Nanobody variants against glyoxalase domain-containing protein 5

Target sequence: MIKRLDHLVLTVRDVQATCAFYTRYLQMELITFKGDRKALKFGQQKINLHQYGNEFEPKAHHPTPGSGDLCFITSEPIKLIQTRLESKGIRLEEGPVQRTGANGPILSIYFRDPDGNLLELSNEL

Starting nanobody (VHH) sequence: AVQLQASGGGFVQPGGSLRLSCAASGFTSSIIVMGWFRQAPGKEREFVSAIILSDGKTYYADSVKGRFTISRDNSKNTVYLQMNSLRAEDTATYYCAAIQESDDEDEPDKFYWGQGTQVTVSS

Computed backbone of the complex, before any changes:
């Protein structure tokens, strides 16, 4: 029935700041669609962005900046990612630590985006 | 494009020392991180060490902490890996890596790999 998550929506306090963060630190592709809507593409998925207080309809019942808790799988070595993020001033909240992923154990680091969403980047083990 | 030249590998007995060098050339502005990975036959490439070029902060794999020291000479765009107390398990091809920050904040950083240098630790 369901094959994959196609996209999710984050409601953010500042769309421009979120775009800058995810392209610079997570190397996602910024795309514009339907004239003025912004999304962040990675792999076969994207994150659509809504401006808090001016969300596109239909929307979540409680669109809340900072409520996200997301895990992304990467093939880039986590220690190298940690080094790159720290060189750019990002402080890890936790990791590297082992966690349980959907397809087996993962090695993860955790940090925050501009709205305080929790971001986890992981290598599959 | 950035090019990385690794050197200093060789044959050494257990407990011995080697010093690897990696010199970056080409378009080297905006290199922010340099480091070392290694690959033993039949295994995946693994992280060894890295250094942030702006402030000298260093990172090590747990298996090499206390034995290996990474350092830099920014005037030569070169990093060094001092490998002490070498063990048979350190036998691998060692690869230099670098991260170049994009001038455009909307573009991804670039990763570069050097050619490997062989380190063999054996009696």
């Amino acid at each position: 029935m369901i094959k994959r998550l196609d996209h999710l929506v984050l409601t953010v306090r500042d769309v421009q700041a979120t775009c800058a963060f995810y392209t610079r630190y997570l190397q996602m592709e910024l795309i514009t669609f339907k004239g003025d809507r912004k999304a962040l593409k990675f792999g076969q998925q994207k994150i659509n962005l809504h401006q808090y207080g001016n969300e596109f309809e239909p929307k979540a019942h409680h669109p809340t900046p900072g409520s996200g808790d997301l895990c992304f799988i990467t093939s880039e070595p986590i220690k190298l990612i940690q080094t790159r993020l720290e060189s750019k001033g990002i402080r890890l909240e936790e990791g590297p630590v082992q966690r349980t992923g959907a397809n087996g154990p993962i090695l993860s680091i955790y940090f925050r985006d501009p709205d305080g969403n929790l971001l986890e980047l992981s290598n599959e083990l | 494009a950035v090019q990385l030249q690794a050197s200093g590998g060789g044959f050494v007995q257990p407990g011995g020392s080697l010093r690897l060098s990696c010199a970056a050339s080409g378009f080297t502005s905006s290199i922010i991180v340099m480091g070392w990975f290694r690959q033993a036959p039949g295994k995946e490439r693994e992280f060894v060490s890295a250094i942030i070029l702006s402030d000298g902060k260093t990172y090590y794999a747990d298996s090499v902490k206390g034995r290996f020291t990474i350092s830099r000479d920014n005037s030569k765009n070169t990093v060094y890996l001092q490998m002490n107390s070498l063990r048979a398990e350190d036998t691998a091809t060692y690869y230099c890596a670098a991260i170049q920050e994009s001038d455009d904040e909307d573009e991804p950083d670039k990763f570069y790999w050097g050619q490997g240098t062989q380190v063999t630790v054996s009696s």

The site on glyoxalase domain-containing protein 5 comprised two helical stretches, Gln16 to Tyr25 and Lys79 to Lys88, with nearby loop and strand residues. The starting nanobody met the second helix with its framework and all three CDRs, while CDR3 also reached target Arg24 and Gln27. All structures and outcomes described here were computed, and no affinity was measured.

The F111Y mutation was predicted to strengthen binding greatly. In CDR3, Phe111 had rested against target Leu80, and tyrosine kept that contact while also reaching Glu76, a polar neighbour that plausibly suited its hydroxyl. Binder Asp109 gained a backbone hydrogen bond to target Gln27 and a salt bridge to Arg84. This variant became the working design.

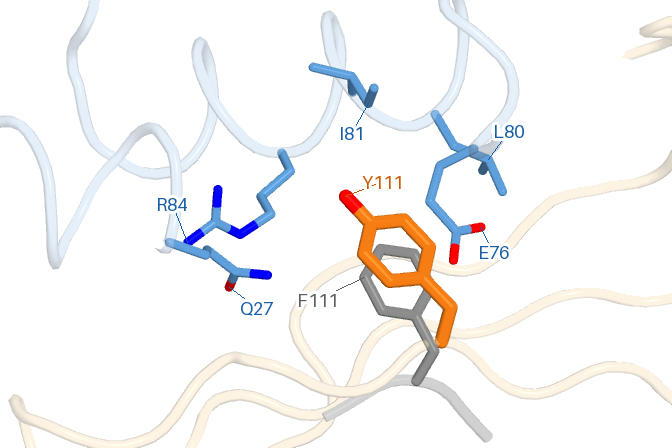
F111Y near target Gln27, Glu76, Leu80 and Arg84, with the old side chain gray, the new one orange and target residues blue. Throughout, dashed lines are the polar contacts of just the one model drawn; the text goes by what most predictions agree on, which may be fewer bonds.

The binder with D55S/I99V was a stronger predicted hit than the working design. Position 55 in CDR2 had no stable target contact before or after, while the shorter Val99 in CDR3 kept target Arg84 but lost Leu80. These contacts did not explain the gain. Both mutations were carried forward.

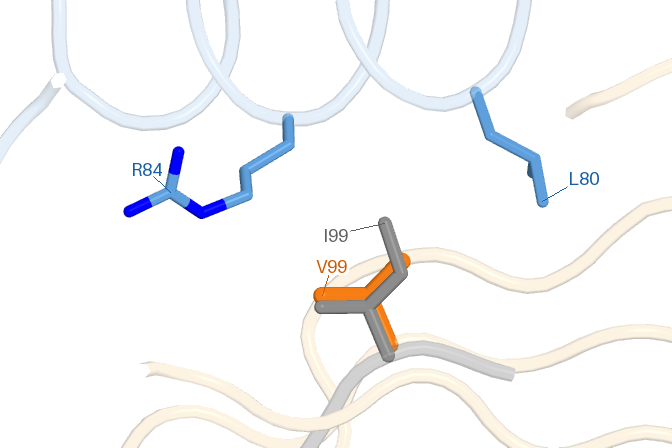
I99V beside target Leu80 and Arg84.

For the D106F variant, predicted binding deteriorated. Asp106 in CDR3 had lacked a stable partner, whereas phenylalanine lay against target Cys19, Ala20 and Leu30. However, binder Asp109 lost its packing and salt bridge with target Arg84, which may have outweighed the new hydrophobic contact. The mutation was not retained.

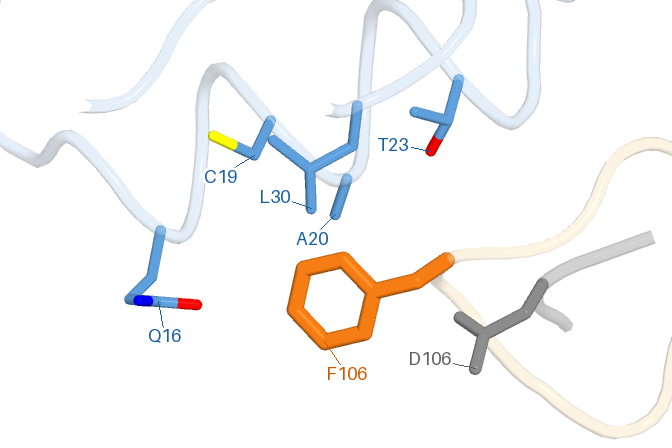
D106F beside target Cys19, Ala20 and Leu30.

With Y111R in place, the binder was predicted to fall far short of the working design. Tyr111 had contacted target Glu76 and Leu80, but the arginine variant could not be placed reliably. Losing the aromatic ring and bringing positive charge near target Arg84 were possible causes. Tyr111 was kept.

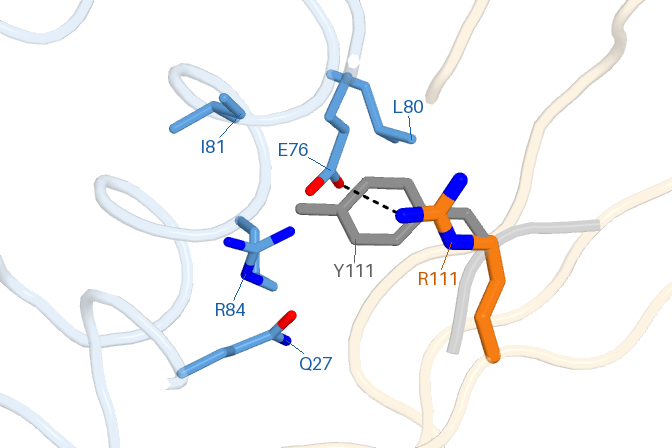
Y111R near target Glu76, Leu80 and Arg84.

After S30N/D106Y, the binder was expected to bind more loosely. Position 30 in CDR1 made no lasting contact with either side chain. Tyr106 reached target Cys19, Ala20 and Leu30, as phenylalanine had, while binder Ala97 and Trp113 lost contact with target Leu80. Engaging this patch again seemed to carry a cost elsewhere, and neither mutation was kept.

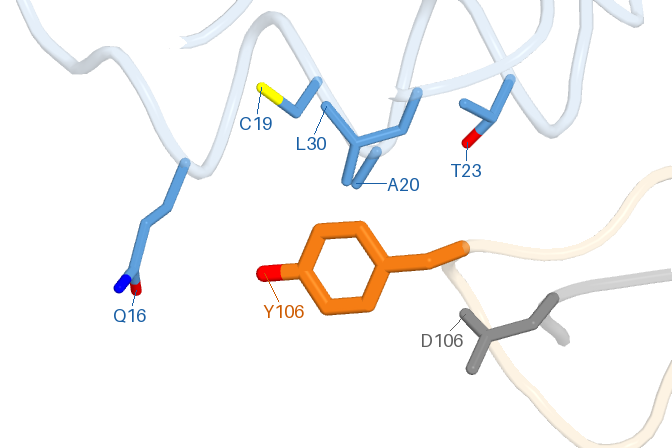
D106Y beside target Cys19, Ala20 and Leu30.

The D109Q mutation was predicted to weaken binding. Asp109 had formed salt bridges with target Arg84 and Lys88 and a backbone hydrogen bond to Gln27. Neutral glutamine instead lay against target Tyr25 and hydrogen-bonded to Arg84, apparently too little compensation in this background. The working design was unchanged.

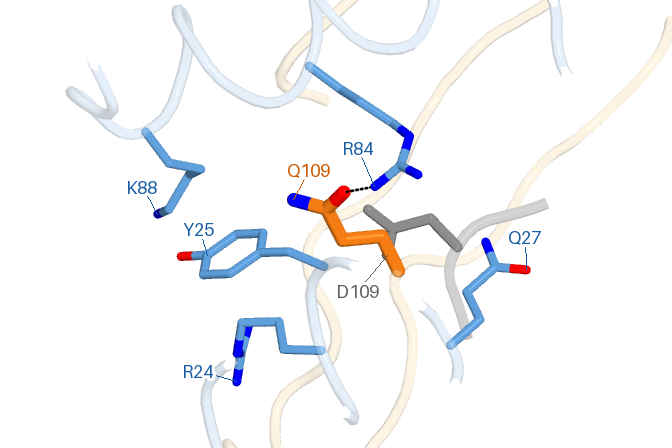
D109Q among target Tyr25, Gln27, Arg84 and Lys88.

The binder with Y59R/Y111I was a far weaker predicted hit than the working design. In CDR2, Arg59 replaced tyrosine's hydrogen bond to target Glu86 with a salt bridge and touched Gln82, but gave up packing against Thr83 and Glu86. Ile111 still contacted target Glu76 and Leu80, though without a ring or hydroxyl. Either tyrosine could have accounted for the loss, and both were retained.

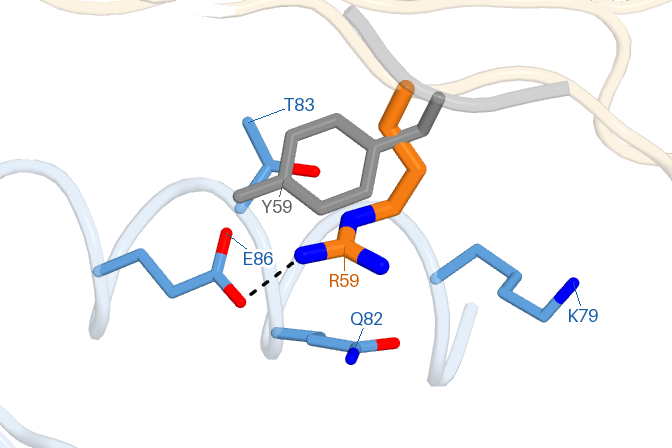
Y59R beside target Gln82, Thr83 and Glu86.

For the I32E/V33F/I52E variant, modelled binding deteriorated sharply. Val33 in CDR1 and Ile52 in CDR2 had both rested on target Thr83, with Ile52 also covering Glu86 and Ser87, while binder Ile32 only grazed that helix. No dependable binding arrangement emerged. Crowding by Phe33 or repulsion between Glu52 and target Glu86 was plausible, but neither was isolated, and the variant was dropped.

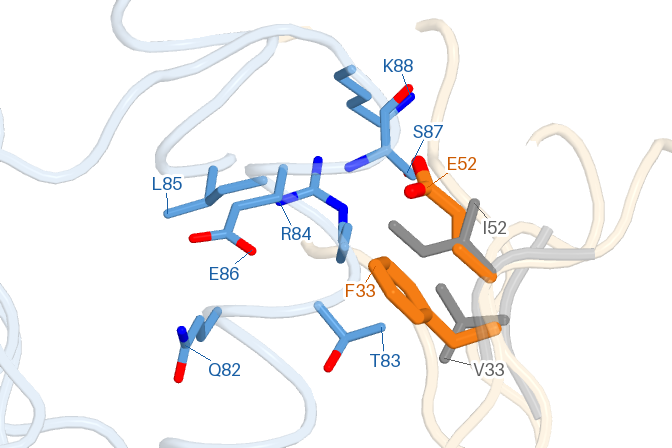
V33F and I52E laid onto the earlier design's pose, near target Thr83, Glu86 and Ser87.

With V99I/D106F/D109Q in place, the binder outperformed the working design in the predictions. The restored Ile99 regained target Leu80, and Phe106 lay against target Gln16, Cys19 and Ala20. Gln109 exchanged aspartate's salt bridges for a backbone-to-backbone hydrogen bond with target Arg24, contact with Tyr25 and a hydrogen bond to Arg84. Because D106F and D109Q had each been unfavorable alone, the three positions appeared to depend on one another, perhaps through the conformation of CDR3. All three mutations entered the working design.

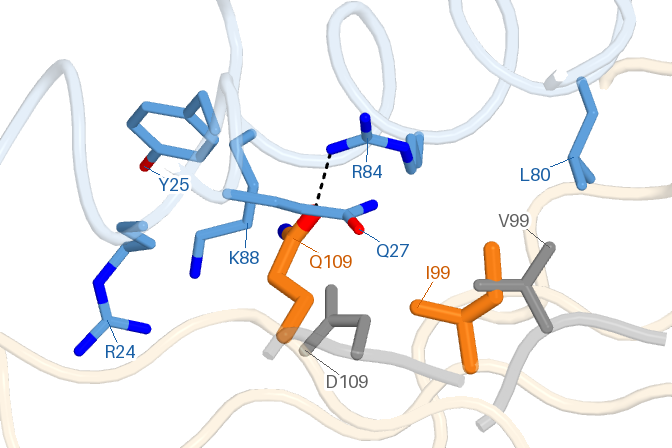
D109Q and V99I near target Arg24, Tyr25, Leu80 and Arg84.

After I51Y, the binder was expected to bind far more loosely. Ile51 in CDR2 had only brushed target Thr83, and tyrosine made no stable contact, so the interface offered little explanation. This position usually faces the nanobody core, where a larger ring might have disturbed CDR2. Ile51 was kept.

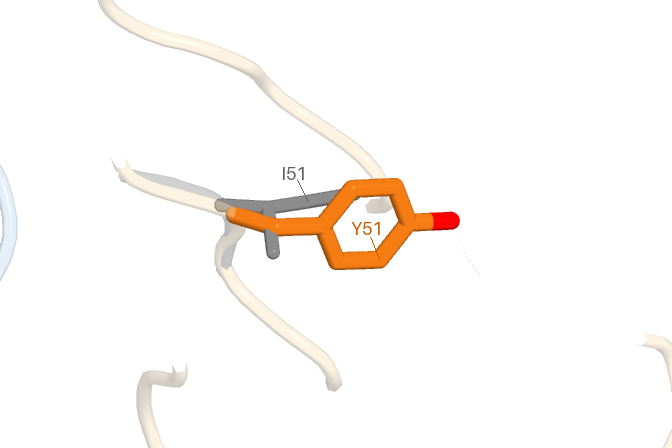
I51Y, with no target residue close enough to be drawn.

The E101P/E107A/Q109D mutations were predicted to weaken binding. Glu101 in CDR3 had contacted target Arg24 and Lys88 and formed a salt bridge with Arg24, which proline scarcely reached. Position 107 stayed marginal. Asp109 recovered its salt bridges to target Arg84 and Lys88 but lost glutamine's contacts with Arg24 and Tyr25. A looser hold on Arg24 may have been responsible, and the variant was set aside.

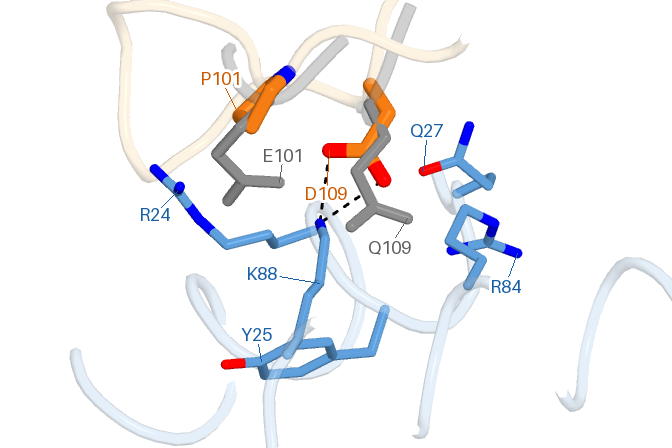
Q109D and E101P near target Arg24, Tyr25, Arg84 and Lys88.

The binder with E107V/Q109D was a weaker predicted hit than the working design. Val107, like the glutamate before it, only skimmed target Thr23. Asp109 paired with target Lys88, but the backbone hydrogen bonds from binder positions 104 and 109 to target Arg24 disappeared. This again suggested that glutamine suited the Phe106 loop, although Q109D was not tested alone. Neither mutation was kept.

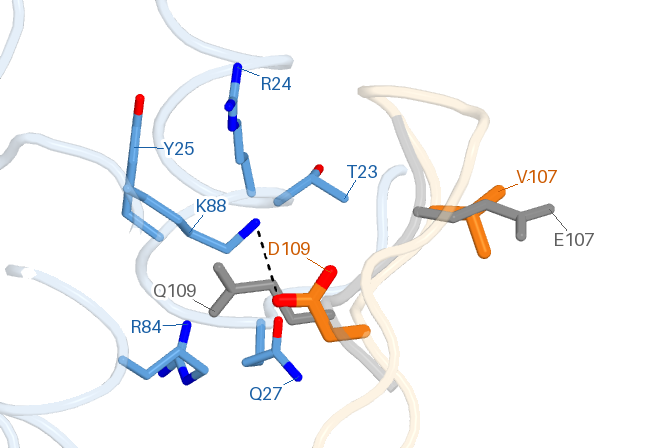
Q109D and E107V near target Thr23, Arg24, Gln27 and Lys88.

For the A50D variant, predicted binding deteriorated severely. Ala50 in CDR2 had sat against target Thr83, and with aspartate the complex could not be modelled with confidence. A larger, charged side chain was probably hard to bury there without a compensating partner. Alanine was retained.

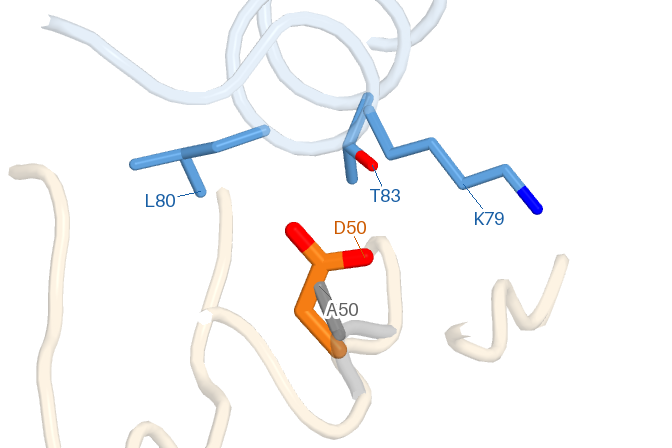
A50D laid onto the earlier design's pose, near target Lys79, Leu80 and Thr83.

With Y59W in place, the binder was predicted to underperform the working design by a wide margin. Tyr59 had lain across target Gln82, Thr83 and Glu86 and hydrogen-bonded to Glu86, whereas the tryptophan variant had no reliable placement. Aromatic character alone seemed insufficient, perhaps because the indole was too bulky and lacked the hydroxyl. Tyr59 stayed.

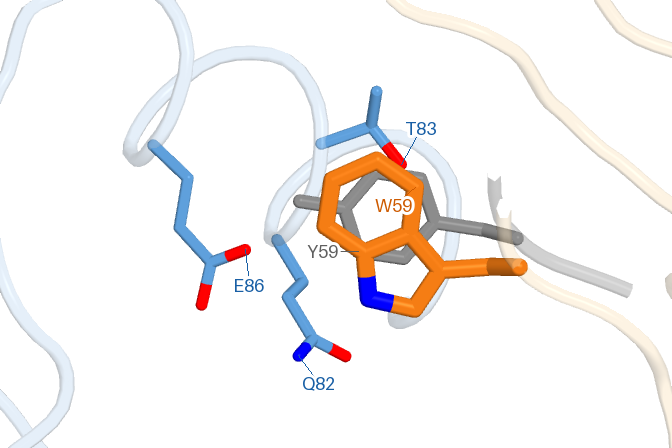
Y59W beside target Gln82, Thr83 and Glu86.

After E105D/F106S, the binder was expected to bind more loosely. Asp105 in CDR3 traded glutamate's contact with target Ala20 for a salt bridge and backbone hydrogen bond to Arg24. The small, polar Ser106 only grazed target Ala20 and Thr23, giving up the ring's packing against Gln16, Cys19 and Ala20. The pair was not carried forward.

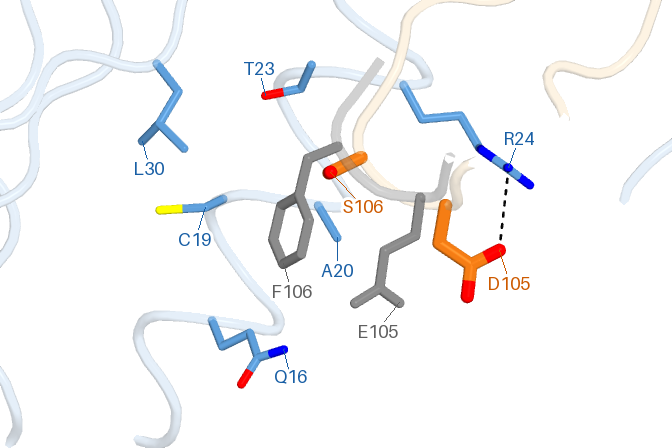
F106S and E105D near target Gln16, Cys19, Ala20 and Arg24.

E105D alone was predicted to leave binding about unchanged. The shorter acid again exchanged contact with target Ala20 for a salt bridge to Arg24, apparently an even trade. This pointed to the loss of Phe106 as the cause of the preceding decline. The working design kept Glu105.

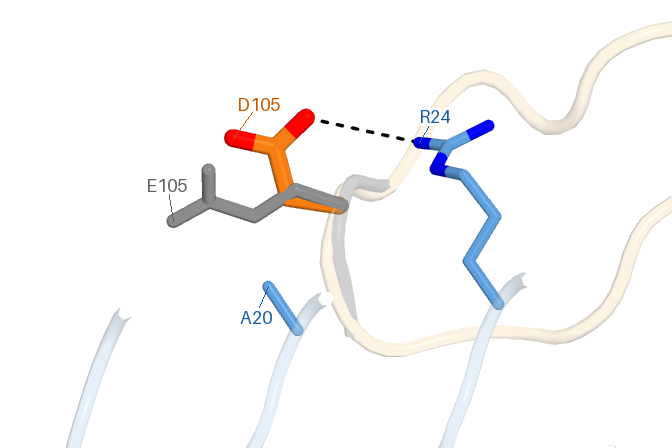
E105D beside target Ala20 and Arg24.

The binder with E105W/F106Y was a weaker predicted hit than the working design. Trp105 still contacted target Ala20 but removed an acid near Arg24. Tyr106 kept target Cys19 and Ala20, exchanged Gln16 for Leu30 and made a backbone hydrogen bond to Thr23. Either the lost charge or the shifted ring could have been responsible, and neither mutation was adopted.

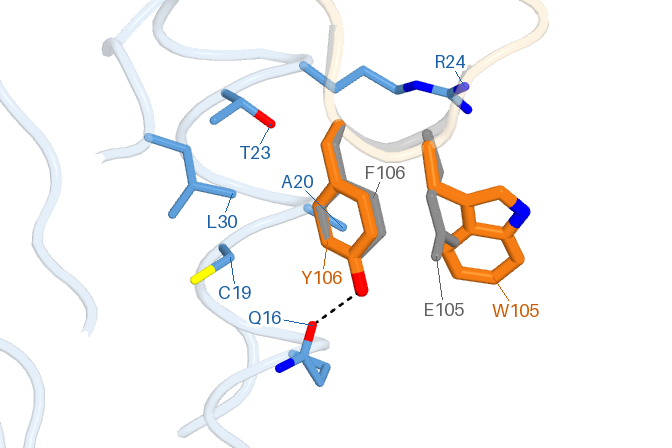
F106Y and E105W near target Cys19, Ala20, Thr23, Arg24 and Leu30.

The best design overall arose from the V99I/D106F/D109Q variant and differed from the start by D55S/D106F/D109Q/F111Y. It was predicted to bind far better than the start, with a confidently modelled interface.

Final sequence: AVQLQASGGGFVQPGGSLRLSCAASGFTSSIIVMGWFRQAPGKEREFVSAIILSSGKTYYADSVKGRFTISRDNSKNTVYLQMNSLRAEDTATYYCAAIQESDDEFEPQKYYWGQGTQVTVSS

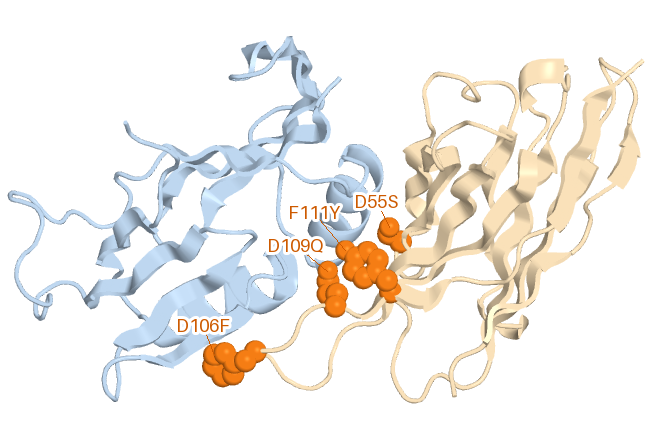
The final complex, with the target pale blue, the binder pale orange and the side chains that differ from the start as orange spheres.

Taken together, the predictions favored a nonpolar binder surface over target Pro77, Leu80 and Thr83, formed by Phe37, Phe47, Ile99 and the compact Val33 and Ala50. Around target Glu86, they favored aliphatic packing from Ile52, a positive charge from Lys57, and the ring and hydrogen bond of Tyr59. Tyrosine at binder position 111 gave the clearest single gain, and in the final model it hydrogen-bonded to target Gln27, Glu76 and Arg84. On the other helix, the acidic binder Glu101 and several backbone hydrogen bonds held target Arg24, while Phe106 covered target Cys19 and Ala20. Phe106 and Gln109 were favored only when introduced together with Ile99, and position 105 tolerated either acid. The predictions argued against aspartate at binder position 50, tyrosine at 51, tryptophan at 59, serine at 106 and arginine at 111, and against jointly adding charge and bulk at 32, 33 and 52.